# Nanobody variants against PTS sugar transporter subunit IIB

The target was PTS sugar transporter subunit IIB from Naasia, possibly a single domain of it: MARVLIVCVAGVSGTFLARRIRALDAELQPVVVPLDSVPEEAAHCDAVLVAPQLAERLDSVRILVGEAPVGLLPPTAFGADGASAAVAQARELLAAASYRGTPIPETKE

Starting nanobody (VHH), numbered sequentially along the chain: QVQLVESGGGLVQAGGSLRLSCAASGSIIGLLYMGWYRQAPGKQRELVAAILVNGIIRYADSVKGRFTLSRDNAKNTVYLQMNSLKPEDTAVYYCNVDADREYWGQGTQVTVSS

All structures were computed, and every reported shift in binding reflects how a structure prediction model scored that variant's interface, with nothing measured.

## CDR2 and CDR3 side chains

Step 1 made the change L52M in CDR2, and predicted affinity decreased relative to the starting design, which remained the reference. The binder's Leu52 had rested against Leu64 in a target helix, whereas the methionine variant could not be placed reliably on the target. Both side chains are hydrophobic, so the compact, branched leucine may have fitted better than a longer, more flexible chain.

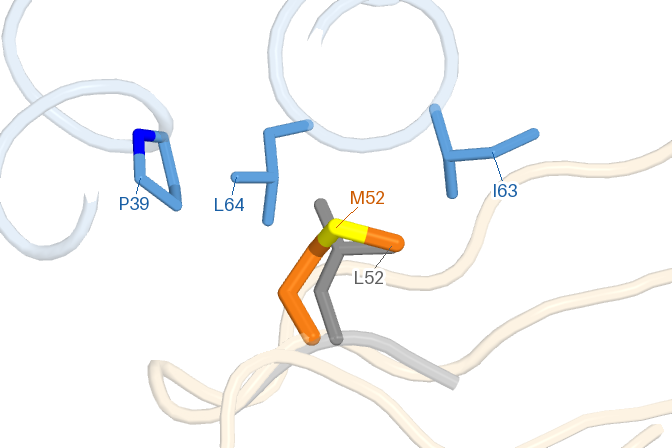
L52M beside target Pro39, Ile63 and Leu64, with the old side chain gray, the new one orange and the target's residues blue. These views use one predicted model apiece and draw its polar contacts as dashes; the discussion ignores those that don't recur across predictions.

In step 2, E102Q in CDR3 was superior by the score and became the reference. The binder's Glu102 had only grazed target Ser60, while Gln102 formed a hydrogen bond with it. Glutamine keeps the length of glutamate but is neutral and can donate as well as accept hydrogen bonds, which plausibly suited the serine hydroxyl.

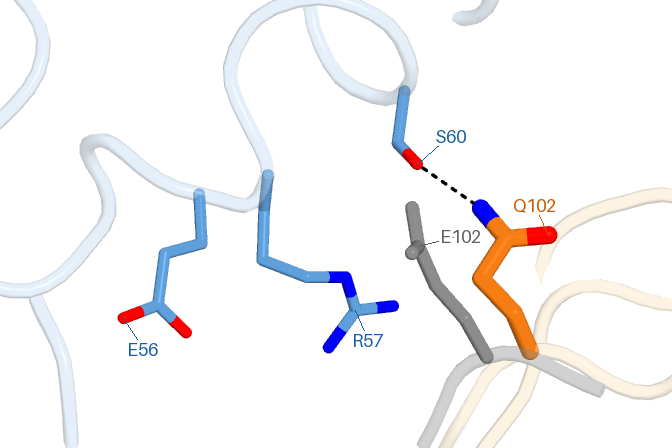
E102Q with target Glu56, Arg57 and Ser60.

Step 3 tried V53I in CDR2 and left predicted affinity essentially unchanged. The binder's Val53 had brushed target Pro39, and the slightly longer isoleucine lay against target Asp36 instead. A hydrocarbon next to an acidic residue may offer little hydrophobic gain. The reference kept valine.

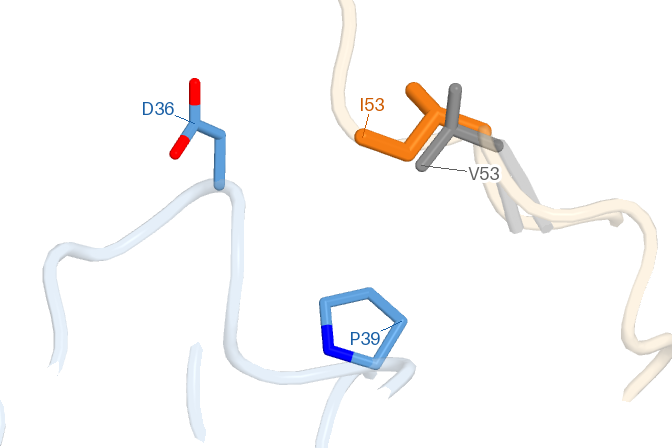
V53I near target Asp36 and Pro39.

## CDR1 and other loop positions

Step 4 combined L32N and Y33E in CDR1 with R58L in CDR2, and predicted affinity decreased sharply, with no dependable bound arrangement. In the reference, Leu32 touched target Leu35, Asp36 and Leu64, and Tyr33 lay against target Ser60 and Ile63. The binder's Arg58 hydrogen-bonded to the backbone of target Ile63, Leu64 and Val65 and touched Gly66. The changes put polar groups on a largely hydrophobic surface and removed a hydrogen-bond donor, but their separate effects could not be distinguished.

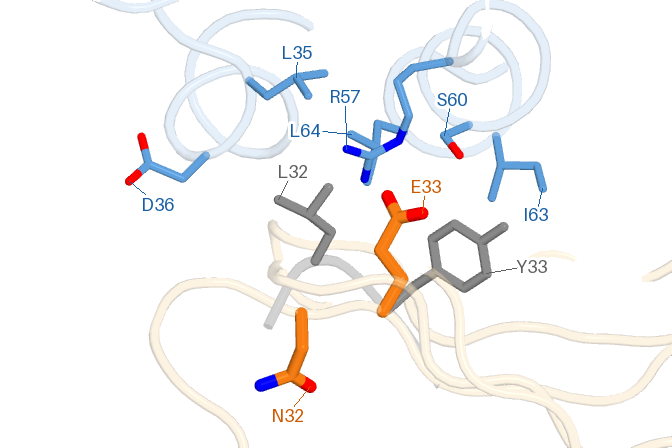
Y33E and L32N laid onto the reference pose, with target Leu35, Asp36, Arg57, Ser60, Ile63 and Leu64.

The variant in step 5, carrying L32D, D100I and Q102K, was far inferior by the score and had no trustworthy position on the target. Aspartate at binder position 32 would bring a negative charge to two target leucines and the acidic Asp36. In CDR3, the changes replaced Asp100, which had skimmed target Arg57, and Gln102, the hydrogen-bond partner of target Ser60. Any of the three could have contributed.

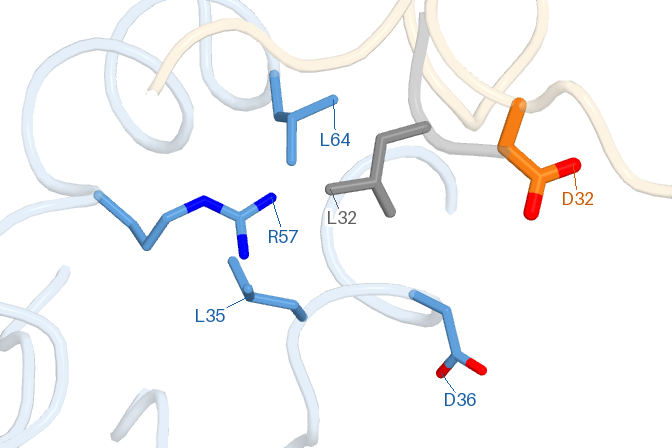
L32D laid onto the reference pose, among target Leu35, Asp36, Arg57 and Leu64.

Step 6 tested Y33V alone, which produced a large decrease in predicted affinity. The binder's tyrosine had covered target Ser60 and Ile63, and with valine the model could not settle on a complex. Valine is hydrophobic but short, so the result suggested that this position needed reach or a broad surface.

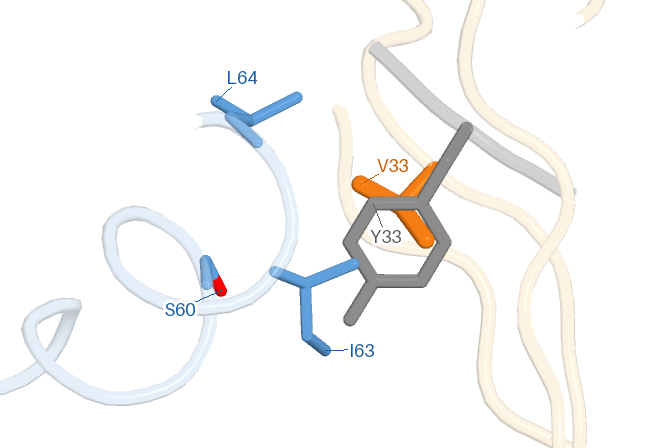
Y33V facing target Ser60, Ile63 and Leu64.

With I29T in step 7, the design scored about level with the reference and was not adopted. Neither isoleucine nor threonine at this CDR1 position made a lasting contact with the target, which probably explained why the added polarity mattered so little.

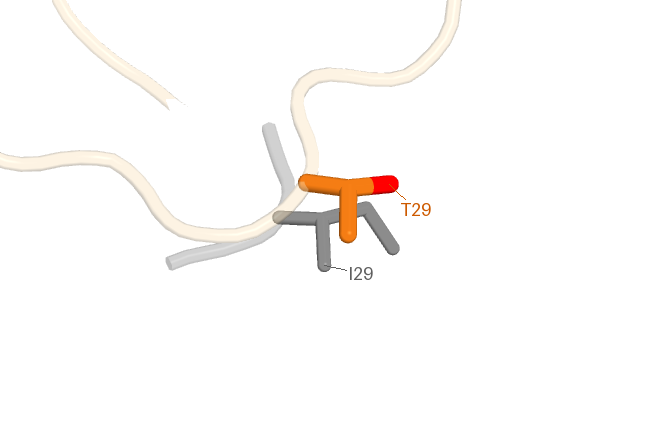
I29T, with no target residue close enough to be drawn.

Step 8 introduced Y33F, and predicted affinity increased, making this variant the reference. The binder's Phe33 kept the contacts with target Ser60 and Ile63 and also reached Leu64, which tyrosine had touched in the starting design but not in the outgoing reference. The change preserves the ring and removes only its hydroxyl. A wholly nonpolar ring probably sat more comfortably against the hydrophobic side chains of this helix.

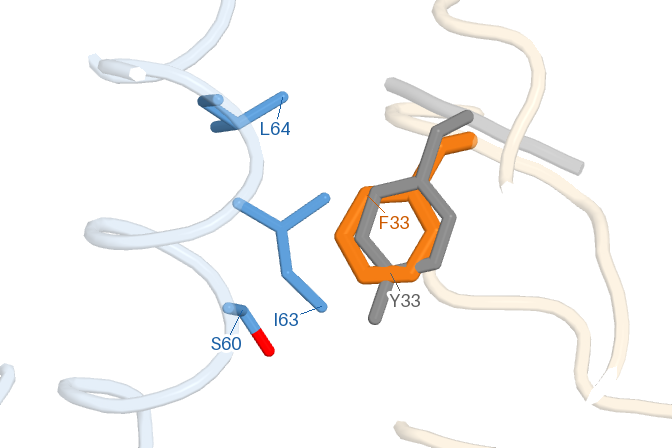
Y33F against target Ser60, Ile63 and Leu64.

## Positions across the three loops

For step 9, N54F and I56K in CDR2 were paired with D98Y in CDR3, and the result was far inferior by the score. The binder's Asn54 had rested on target Pro39, which Ile56 touched only lightly. Its Asp98 had formed a salt bridge with target Arg57 and a hydrogen bond with Ser60. The variant gave no convincing complex. Crowding by the two new rings was a possible cause, though no single change was isolated.

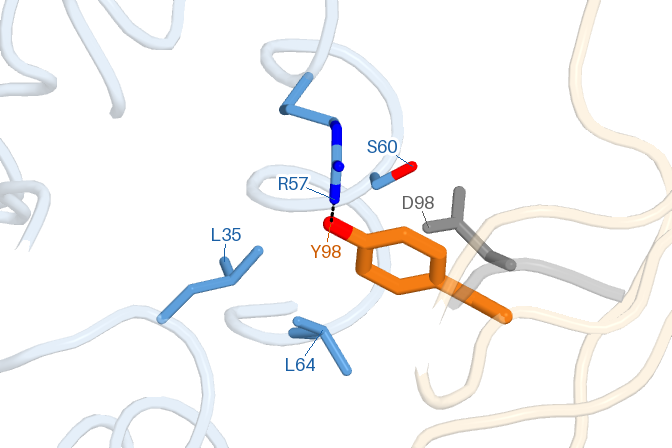
D98Y with target Leu35, Arg57, Ser60 and Leu64.

Predicted affinity decreased steeply with F33D in step 10. The binder's ring had spanned target Ser60, Ile63 and Leu64, and without it the binding position became uncertain. Aspartate is short and charged, so it would cover little of this patch and would be costly to shield from water there.

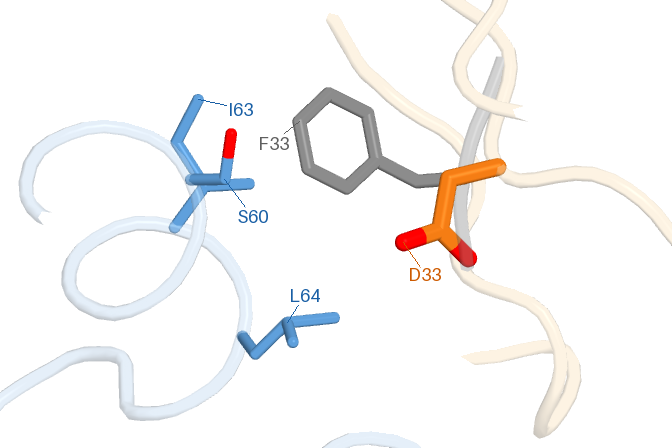
F33D laid onto the reference pose, beside target Ser60, Ile63 and Leu64.

Step 11 brought together L32P, F33V and N54H and was also much inferior by the score, yielding no reliable placement. The changes replaced the binder residues that touched target Leu35, Asp36 and Leu64 (Leu32), the helix around Ile63 (Phe33), and Pro39 (Asn54). Valine at position 33 had already been damaging alone and could have accounted for the loss, so little could be concluded about the proline or histidine.

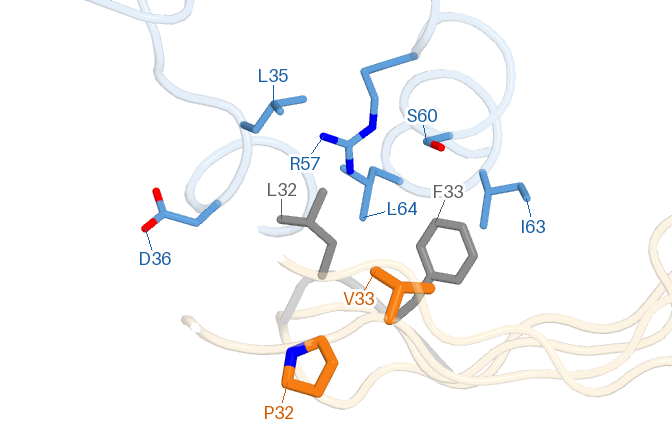
F33V and L32P laid onto the reference pose, with target Leu35, Asp36, Arg57, Ser60, Ile63 and Leu64.

Step 12 returned to I29T, now alongside Phe33, and predicted affinity again held steady. Binder position 29 still had no persistent partner on the target with either side chain, and the reference stayed as it was.

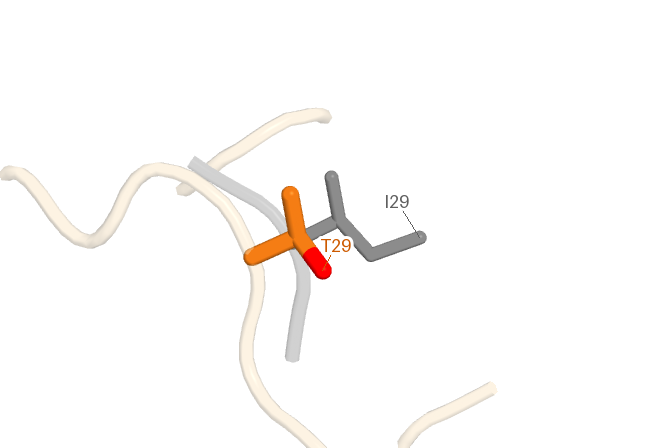
I29T in CDR1, with no target residue near enough to be shown.

In step 13, F33L decreased predicted affinity, though less severely than aspartate had. The binder's Leu33 still touched target Ile63 but lost the contacts with Ser60 and Leu64. Taken with the other variants at this position, this suggested that hydrophobic character was not enough, and that a broad, flat ring covered the helix best.

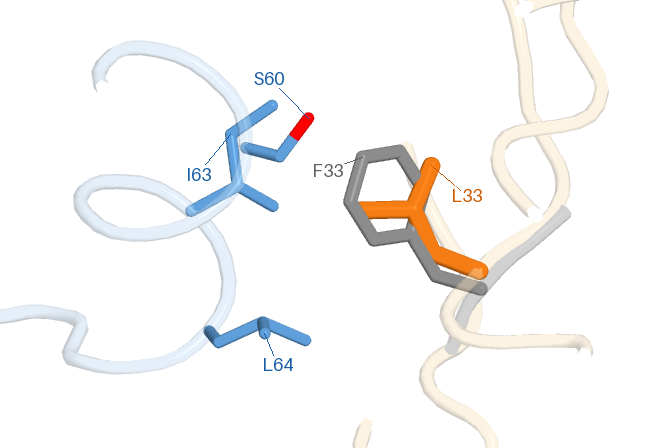
F33L next to target Ser60, Ile63 and Leu64.

## CDR3 position 98 and accompanying sites

Step 14 made the single change D98P, and the variant was far inferior by the score, with no credible bound structure. Proline could supply neither the salt bridge to target Arg57 nor the hydrogen bond to target Ser60 that the binder's Asp98 had made. It also restricts the backbone and lacks an amide hydrogen, so it may have distorted CDR3.

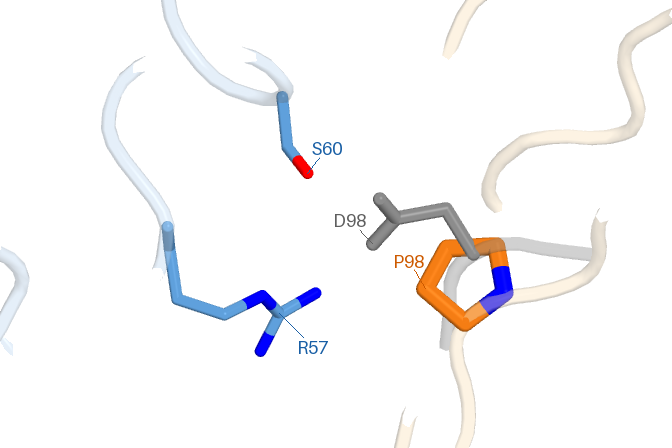
D98P laid onto the reference pose, near target Arg57 and Ser60.

D98W in step 15 led to a large decrease in predicted affinity and again left the placement unresolved. The binder lost the same polar contacts with target Arg57 and Ser60, this time gaining the bulkiest side chain. The indole may simply have been too large for the space that aspartate occupied.

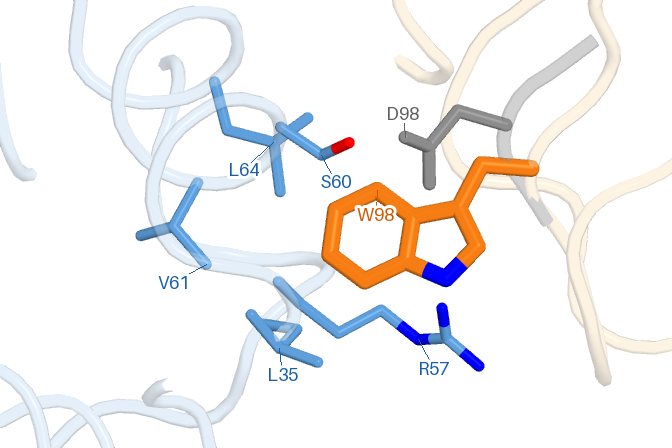
D98W among target Leu35, Arg57, Ser60, Val61 and Leu64.

Step 16 combined I29T, V53I and D98T; predicted affinity increased, and the variant became the reference. The binder's Thr29 stayed clear of the target, while Ile53 touched target Asp36, where valine in the outgoing reference had no consistent contact. Thr98 gave up the salt bridge and hydrogen bond, making only glancing contact with target Arg57 and Ser60.

The salt bridge was therefore dispensable in this combination, and the losses with proline and tryptophan more likely involved backbone shape or bulk. I29T and V53I had each been neutral alone, but D98T was never tested separately, so the gain could not be assigned to one change. The contacts did not clearly explain it.

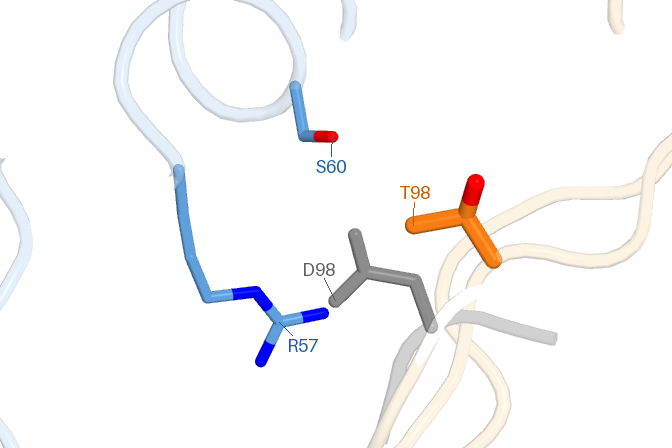
D98T beside target Arg57 and Ser60.

## The final design and the target's preferences

The best design came from step 16 and carried I29T, Y33F, V53I, D98T and E102Q. It was far superior to the start by the score, although its predicted interface was only moderately confident.

Final sequence: QVQLVESGGGLVQAGGSLRLSCAASGSITGLLFMGWYRQAPGKQRELVAAILINGIIRYADSVKGRFTLSRDNAKNTVYLQMNSLKPEDTAVYYCNVTADRQYWGQGTQVTVSS

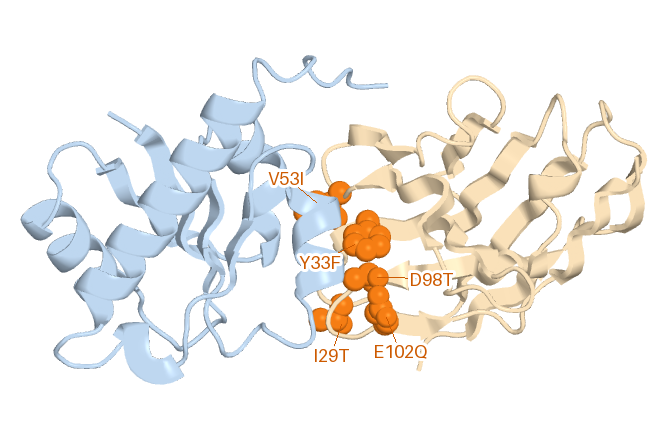
The whole final complex, with the target pale blue, the binder pale orange and the side chains that differ from the start as orange spheres.

The predictions favored hydrophobic coverage of target Ile63 and Leu64. At binder position 33, phenylalanine did best, followed by tyrosine, while leucine, valine and aspartate were inferior. Leu52, touching target Pro39 and Leu64, was preferred to methionine. Leu32 met target Leu35, Asp36 and Leu64, and framework Leu47 met Ile63. Keeping both looked prudent, although Leu32 was changed only in combinations and Leu47 never.

Around that patch, the binder's Arg58 hydrogen-bonded to the backbone of target Ile63 and Leu64 and touched Gly66, while the backbone of its Ala99 bonded to target Arg57. Binder Ile53 and Asn54 rested on target Asp36 and Pro39, respectively. None of these contacts was shown to be essential on its own.

Near target Arg57 and Ser60, the predictions favored a small polar side chain at binder position 98, either aspartate or threonine. They also preferred glutamine to glutamate at 102, though its hydrogen bond was not among the final design's main contacts. Position 29 accepted isoleucine or threonine, and position 53 valine or isoleucine. The clearest things to avoid were a short or charged side chain at position 33 and proline or a bulky ring at position 98.